# Minibinder mutations against a cyclophilin TM1367-like protein

The target is a cyclophilin TM1367-like domain-containing protein from Hyphomicrobiales, possibly just one domain of it.

Target sequence: MKLILNMAGRDTCAIEIWEDRYPAVAEALRKILPVTSIAQHGKIVGDLLYFCLPVVMPNEKPQTLTEICKERRAAKGTAGGSVCFYGPRQQICIYYGDDVSPEPFELSYCGEIIEGATEMELAAVKTWTSPGVPLTLRLA

Starting binder: GLTLEELIENFANAKTYEDIESALEDLVNYFFDQYNETGIEDVLEMVRATKKKMHEVYIPHQREKFS

Predicted structure:
Amino acid sequence: MKLILNMAGRDTCAIEIWEDRYPAVAEALRKILPVTSIAQHGKIVGDLLYFCLPVVMPNEKPQTLTEICKERRAAKGTAGGSVCFYGPRQQICIYYGDDVSPEPFELSYCGEIIEGATEMELAAVKTWTSPGVPLTLRLA
Amino acid sequence: GLTLEELIENFANAKTYEDIESALEDLVNYFFDQYNETGIEDVLEMVRATKKKMHEVYIPHQREKFS
């Protein structure tokens, strides 16, 4: 399942949602896409950009953030580019770099950035200094 | 606008969290603009390093504020 993230009116990156492994997340997304939201920076965590969406469901196949970062670092050399669904707060969490604090949060590690990772990183850094960036998420 | 040397001086002289945060934001914006103009990977590493420093100073500030 390929998605396009548009930040501040610009198509910024493409995201793959692993729908074979996360069918409930993928189904929930299909029901509400395209969606508009507001990007926020997860400052205490570090390299985290997140936004809310109208999806009410528990985490699918939950893992701790520590486990997710370890798995991704082993596979890709960085935690950066991981895409997670956080059911408790109805959020997509994008870890755009490797500076991720160890937290006991459990999330659904449901996808990754497949195109535009550097552009996404730069856009996310701007949300620290200029919060409340409008975005859209849509099927590619 | 300020030169890189002036921005570094502002960071070196900053004493309060608010002044430290402002100085780091100016630095990260400087390197962000330089990367957008040049595409040089070493400049992108400076964006990353500056952003990491913003995170490092933010953590203890949040803990002090709510302790």

Nothing was tested at the bench, so every structure and outcome here is a computational prediction.

## Helix 2 and the far end of helix 3

The first design was E21P+Y35R+Y58F, compared with the starting binder as the reference. In binder helix 2, E21 grazed target W128 and Y35 lay against target T118 and L122. In helix 3, Y58 rested on target K43, I44 and W128. The design ranked far worse, and its placement was too uncertain to read contacts from. Proline may have disrupted helix 2, or arginine may have suited the leucine surface poorly.

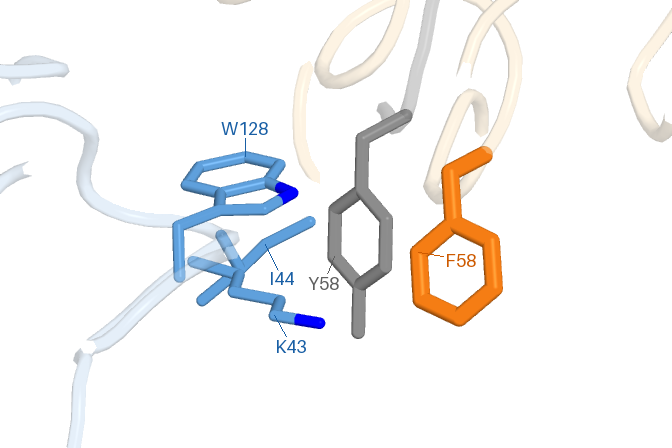
Y58F beside target K43, I44 and W128, with the variant laid onto the earlier pose (old side chain gray, new one orange, target residues blue). The close-ups each come from a single predicted structure, whose polar contacts are dashed; the text follows the consensus of the predictions, so the two can differ.

E25Y+Q62E changed two residues at the edge of the interface: E25 sat against target T129, and Q62 against target I44. The ranking hardly moved, so the reference stayed. Y25 kept the T129 contact and added packing and a hydrogen bond with target W128, while E62 still touched I44. Extra contact at the edge evidently did not guarantee a gain.

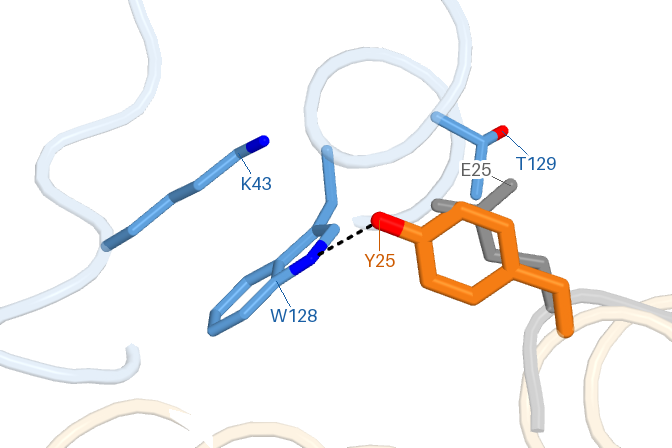
E25Y with target K43, W128 and T129.

E21M+Y35F+V47P revisited E21, at the fringe of target W128, and Y35, on target T118 and L122. It also replaced V47, which leaned on target V125 from helix 3. This was a much poorer predicted binder. M21 reached W128 and F35 kept both of the tyrosine's partners, but P47 had no lasting contact. Proline is the likeliest culprit, since it lacks the backbone NH that a helix needs.

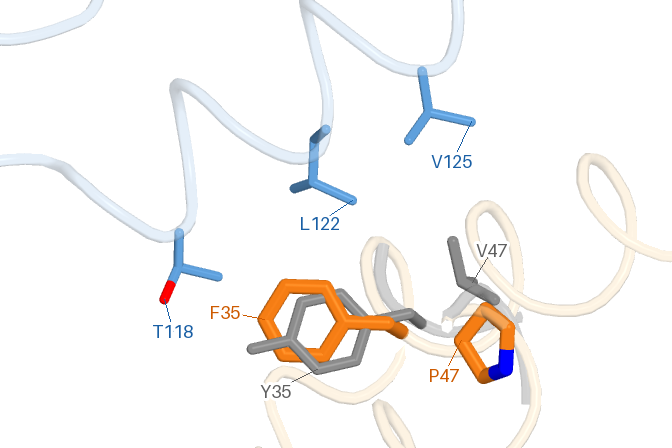
Y35F and V47P near target T118, L122 and V125.

Y35S+N36V+Y58F altered both tyrosines, Y35 on target T118 and L122 and Y58 on target K43, I44 and W128, along with N36, which just brushed L122. It underperformed badly in silico. F58 retained all three partners, whereas S35 scarcely reached L122 and V36 made no stable contact. Uncovering that patch of the target probably hurt, though the missing hydroxyl at 58 could also have mattered.

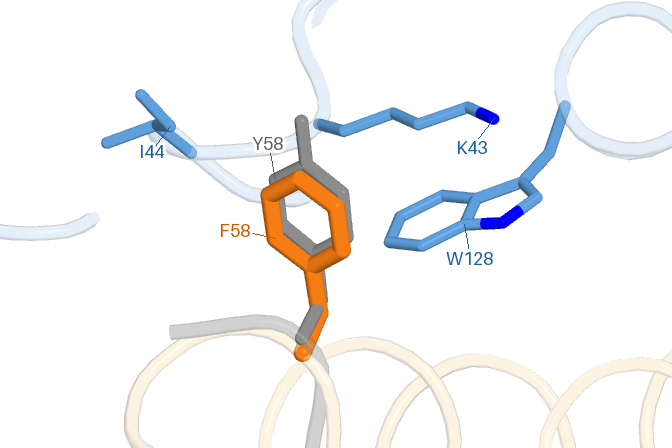
Y58F against target K43, I44 and W128.

In N29D+L44Q, the old N29 in helix 2 had hydrogen-bonded to target K126, and binder L44 in helix 3 had lightly touched target T118, E121 and L122. The design ranked far below the reference and had no reliable binding pose. The cause was unclear, though a polar glutamine may have unsettled the hydrophobic packing around position 44.

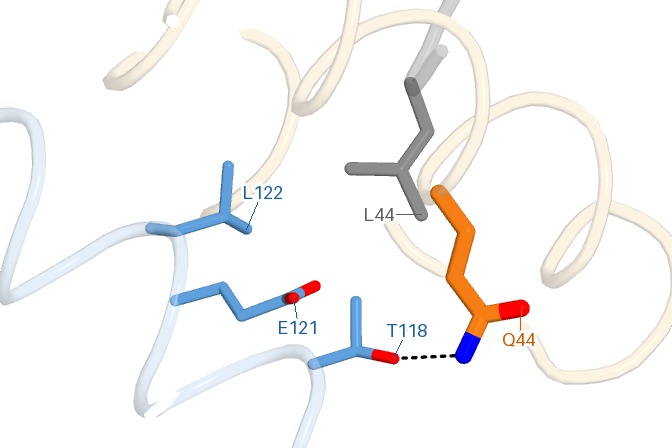
L44Q near target T118, E121 and L122.

## Helix 3 and the target's loops and acidic residues

R48K+K51R swapped two basic residues. R48 had packed against target E121 and formed a salt bridge with it. K51 had made a salt bridge to target D47, hydrogen-bonded to the backbone of target G46 and lain against target W128. The swap ranked worse. K48 barely reached E121, while R51 bridged both D47 and E121 and touched target Y96 and V125, but gave up G46 and W128. Charge alone seemed insufficient here, with side-chain length and shape also counting.

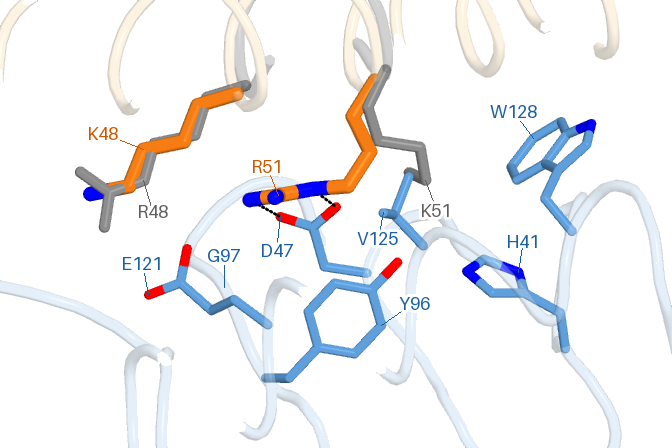
R48K and K51R among target D47, Y96, E121, V125 and W128.

K51E+H55R changed that same lysine, with its links to target G46, D47 and W128, together with H55. The histidine hydrogen-bonded to target D99 and the backbone of target I44 and G46, and nestled against target V45 and W128. The result was a far poorer predicted binder with no dependable pose. Glutamate would plausibly be repelled by D47, and arginine may have been too long for the histidine's site.

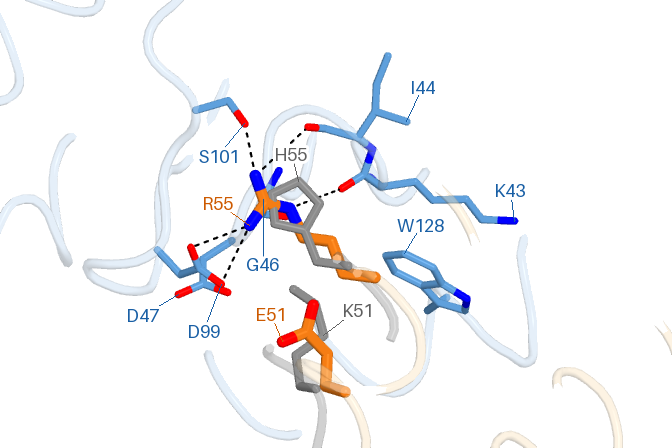
K51E and H55R with target I44, G46, D47, D99 and W128.

Next came V28I+Y58V+Q62N. V28 in helix 2 skimmed target V125, Y58 covered target K43, I44 and W128, and Q62 touched I44. This design ranked much worse. I28 and N62 behaved like their predecessors, but V58 no longer reached K43. Losing the broad aromatic ring was a likely cost, and valine also favors helices less.

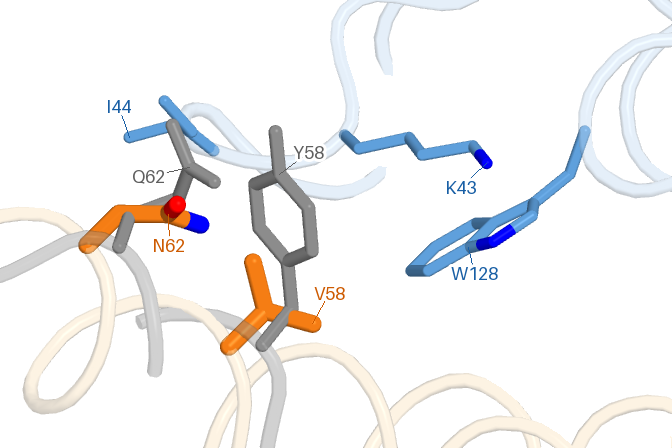
Y58V and Q62N beside target K43, I44 and W128.

V47M+R48E+I59V replaced three residues in helix 3: V47 on target V125, R48 paired with target E121, and I59 on target I44. It underperformed the reference by a wide margin in silico. M47 spread over target E121, L122 and V125, but E48 put a negative charge beside E121, and V59 only grazed I44. Binder K51 also lost its hold on target G46 and W128. Turning a salt bridge into a repulsion was probably the main problem.

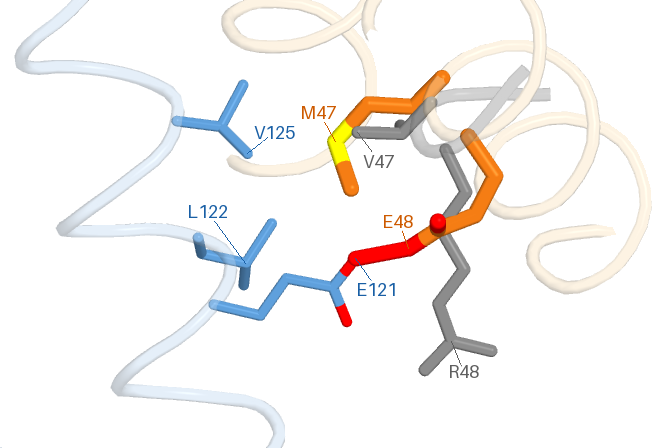
V47M and R48E facing target E121, L122 and V125.

## The target helix from T118 to T129

F32I+N36E changed neighboring turns of helix 2, where F32 lay on target L122 and K126 and N36 had only a glancing contact with L122. It was a better predicted binder and became the new reference. I32 packed against target V125 and K126, while E36 covered L122 and formed a salt bridge with K126. Binder V28 and K51 also settled onto V125, although N29 lost its hydrogen bond to K126. Both the charge pair and the closer fit around V125 could have helped, and neither mutation was tested alone.

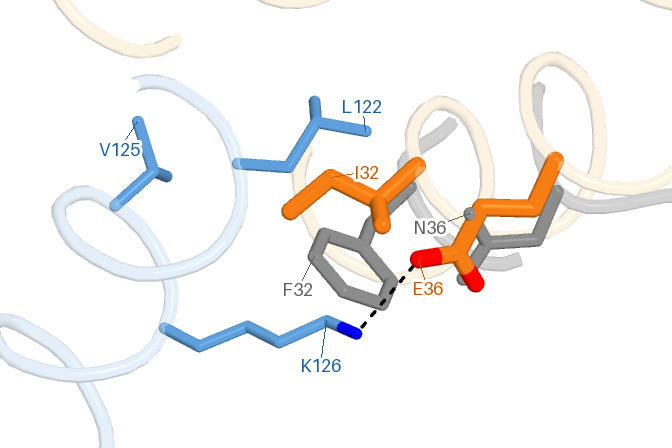
F32I and N36E with target L122, V125 and K126.

On that background, E25D+E41Q shortened the residue touching target T129 and neutralized binder E41, which had no regular contact with the target. The design ranked about level with the reference and was not kept. D25 still reached T129 and Q41 stayed clear of the interface, so little had changed.

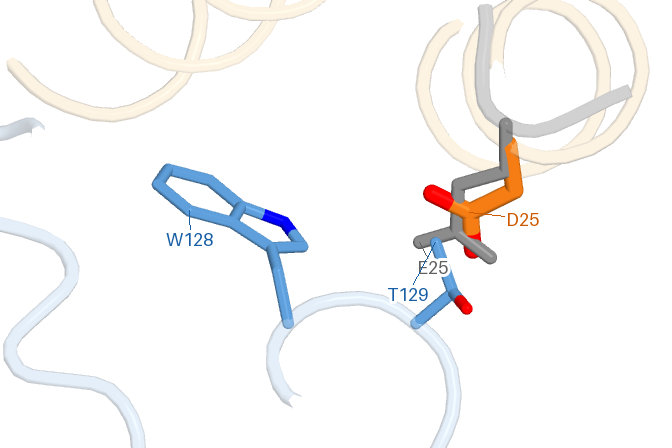
E25D near target W128 and T129.

V28E+H55F replaced V28, now packed on target V125, and H55, with its hydrogen bonds to target D99 and the I44 and G46 backbone. The ranking fell sharply. F55 touched target K43, I44, G46 and W128 but could make none of those hydrogen bonds, and E28 set a charge against V125. Binder K51 also lost target G46 and W128. The loop site probably needed a ring with polar atoms, though E28 may share the blame.

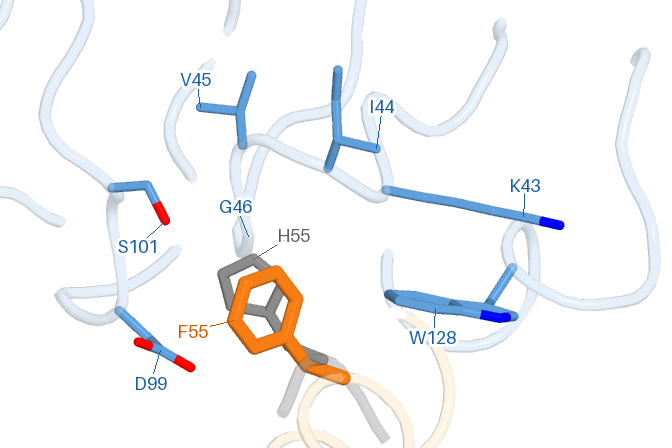
H55F among target K43, I44, G46, D99 and W128.

I32P+L44M+K51R mutated I32, on target V125 and K126, binder L44, on target T118, and K51, which engaged target G46, D47, V125 and W128. It was a far poorer predicted binder, and the pose shifted. P32 made no consistent contact, and binder E36 lost its salt bridge. M44 extended to target E121 and L122, while R51 again bridged D47 and E121 at the expense of G46 and W128. A proline-distorted helix 2 may explain why this drop exceeded that of R48K+K51R.

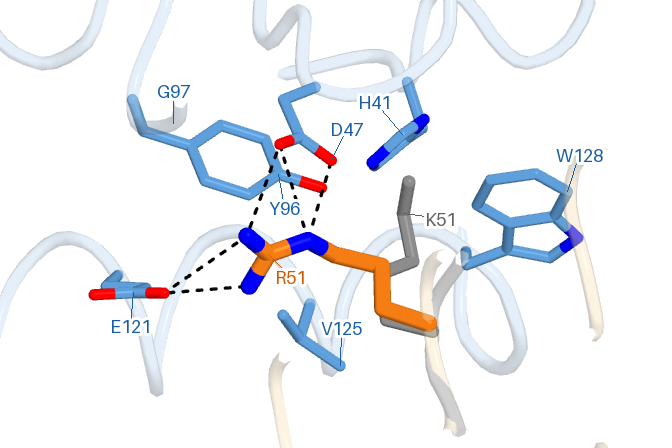
K51R among target D47, Y96, E121, V125 and W128.

N29H+Y35M+E36W stayed within helix 2. N29 now only brushed target T129, Y35 lay on target T118 and L122, and E36 touched L122 while pairing with target K126. This design underperformed heavily in silico. H29 packed on T129, but M35 kept only L122 and the bulky W36 found no steady partner. Losing the salt bridge and the cover over T118 together likely accounted for the fall.

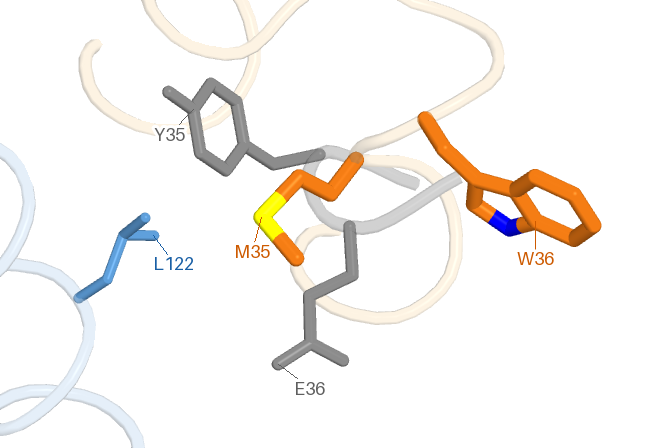
Y35M and E36W near target L122, with the old binder laid onto the new pose.

Y35A+E36R+K52R again removed the tyrosine on target T118 and L122 and the glutamate paired with target K126. It also changed K52 in helix 3, which just reached target D99. The design ranked worse. A35 touched only L122. R36 found a salt bridge with target E119 but sat near the positive target R10 and K126, and R52 bridged to D99. The new charge pairs may have softened the loss, which was smaller than in the other designs lacking Y35.

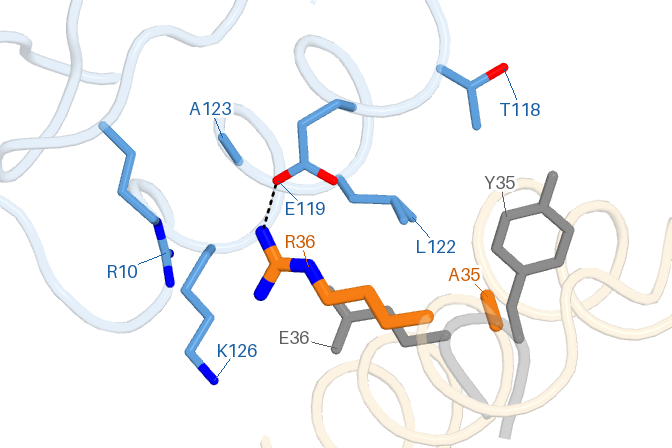
Y35A and E36R with target R10, T118, E119, L122 and K126.

## The interface rim and the meeting of helices 2 and 3

E25D+V43A+F66N combined the shorter acid at the target T129 contact with mutations of binder V43 and F66, two helix 3 residues without stable target contacts. It performed about the same in silico, leaving the reference unchanged. D25 hydrogen-bonded to T129, while A43 and N66 remained off the interface. These positions appeared fairly tolerant.

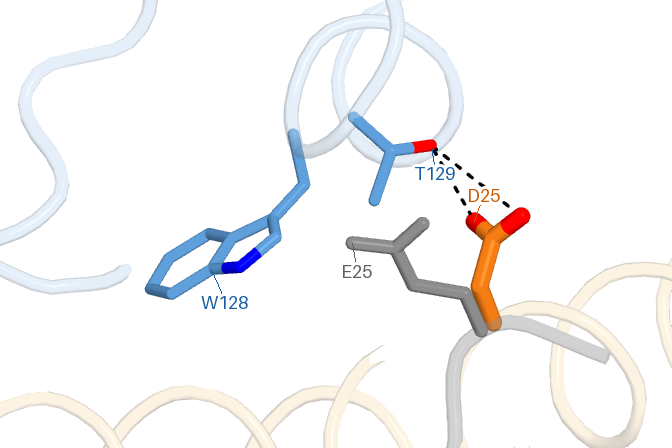
E25D beside target W128 and T129.

E25D+N29L+P60A changed E25, on target T129, and N29, which skimmed the same threonine. It also replaced P60, a helix 3 residue with no persistent target contact. This design outperformed the reference in silico and took its place. D25 and L29 both packed on T129, and A60 stayed off the target. Binder K51 gained a hydrogen bond to target Y96, and H55 bonded to the backbone of target K43 in place of G46. Since E25D had appeared in two neutral designs, the gain more likely came from leucine's packing, from relieving helix 3 of a proline, or from both.

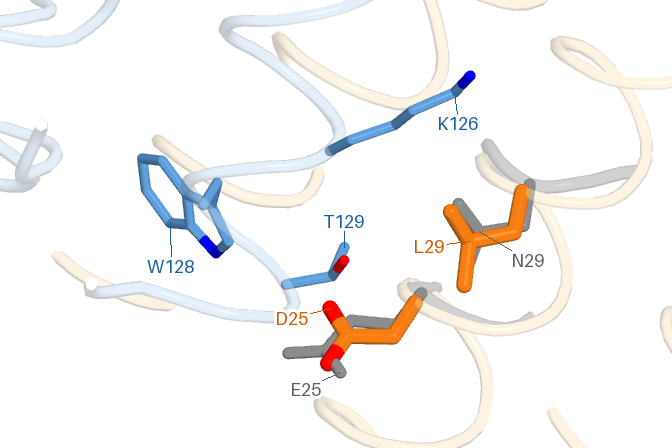
E25D and N29L with target K126, W128 and T129.

E36D+L44I made two conservative mutations in this new reference. E36 had touched target L122 and paired with target K126, and binder L44 had rested on target T118. The result was a poorer predicted binder. D36 barely reached either partner, and the new isoleucine at 44 contacted L122 instead of T118. Aspartate was probably too short for the salt bridge, though the branched isoleucine may have contributed.

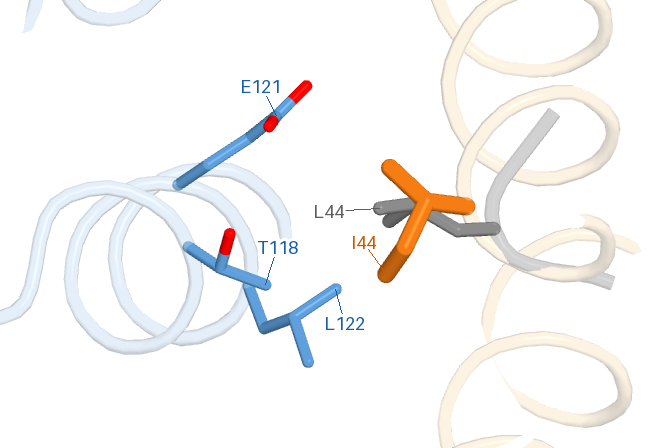
L44I near target T118, E121 and L122.

Y35V+V47Y+K52N replaced Y35, on target T118 and L122, and two residues with only faint contacts, V47 near L122 and K52 near target D99. It ranked far worse. Y47 spread across target E121, L122 and V125, and N52 touched D99, but V35 hardly met L122. Binder L29, I32 and L44 each lost a contact as well. The ring at 47 apparently could not replace the one at 35, and may have crowded its neighbors.

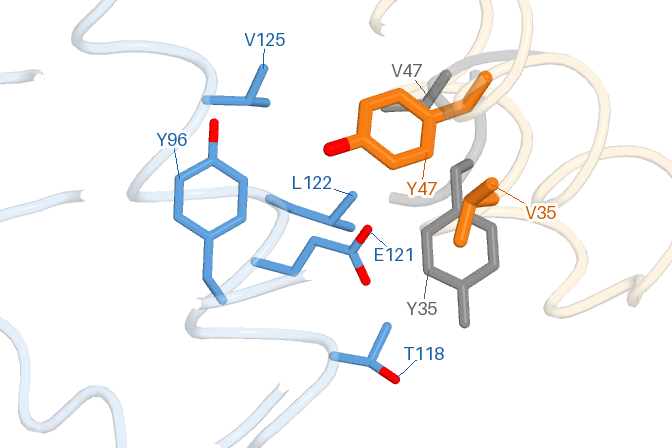
Y35V and V47Y with target Y96, T118, E121, L122 and V125.

## The whole interface

The best design carried E25D+N29L+F32I+N36E+P60A. It ranked far better than the starting binder and had a confidently predicted interface.

Final binder: GLTLEELIENFANAKTYEDIESALDDLVLYFIDQYEETGIEDVLEMVRATKKKMHEVYIAHQREKFS

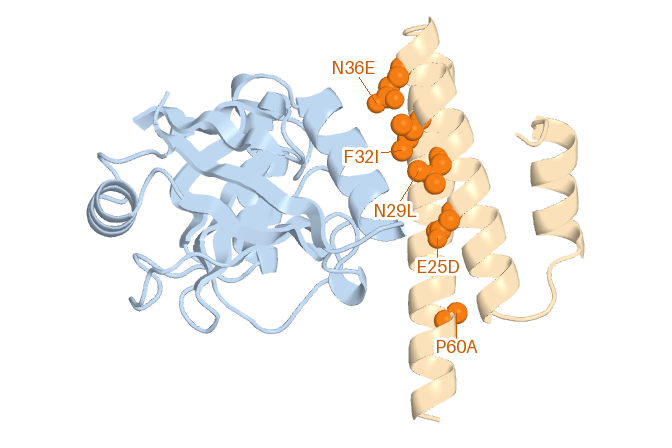
The final complex, with the target pale blue, the binder pale orange and the side chains that differ from the start shown as orange spheres.

Along the target helix, the predictions favored aliphatic side chains at binder positions 28, 29 and 32, covering target V125, K126 and T129. They also favored tyrosine at 35 and leucine at 44 over the target's T118 and L122 patch. Charges did best when they complemented the target and were long enough to reach: glutamate at 36 for target K126, and arginine at 48 for target E121.

At the target's loops, the preferred binder residues were K51, linking target G46, D47 and Y96, and H55, hydrogen-bonding to target D99 and the nearby backbone. Binder M54, Y58 and I59 supplied the packing around target I44 and W128. Most of these preferences were inferred from combined mutations, and M54 was never varied.

Binder position 25 tolerated different side chains, as did 41, 43 and 66 away from the interface. The predictions argued against prolines within the helices, like charges facing target D47, E121 or K126, smaller residues in place of the two tyrosines, and trading the hydrogen bonds of K51 and H55 for extra bulk.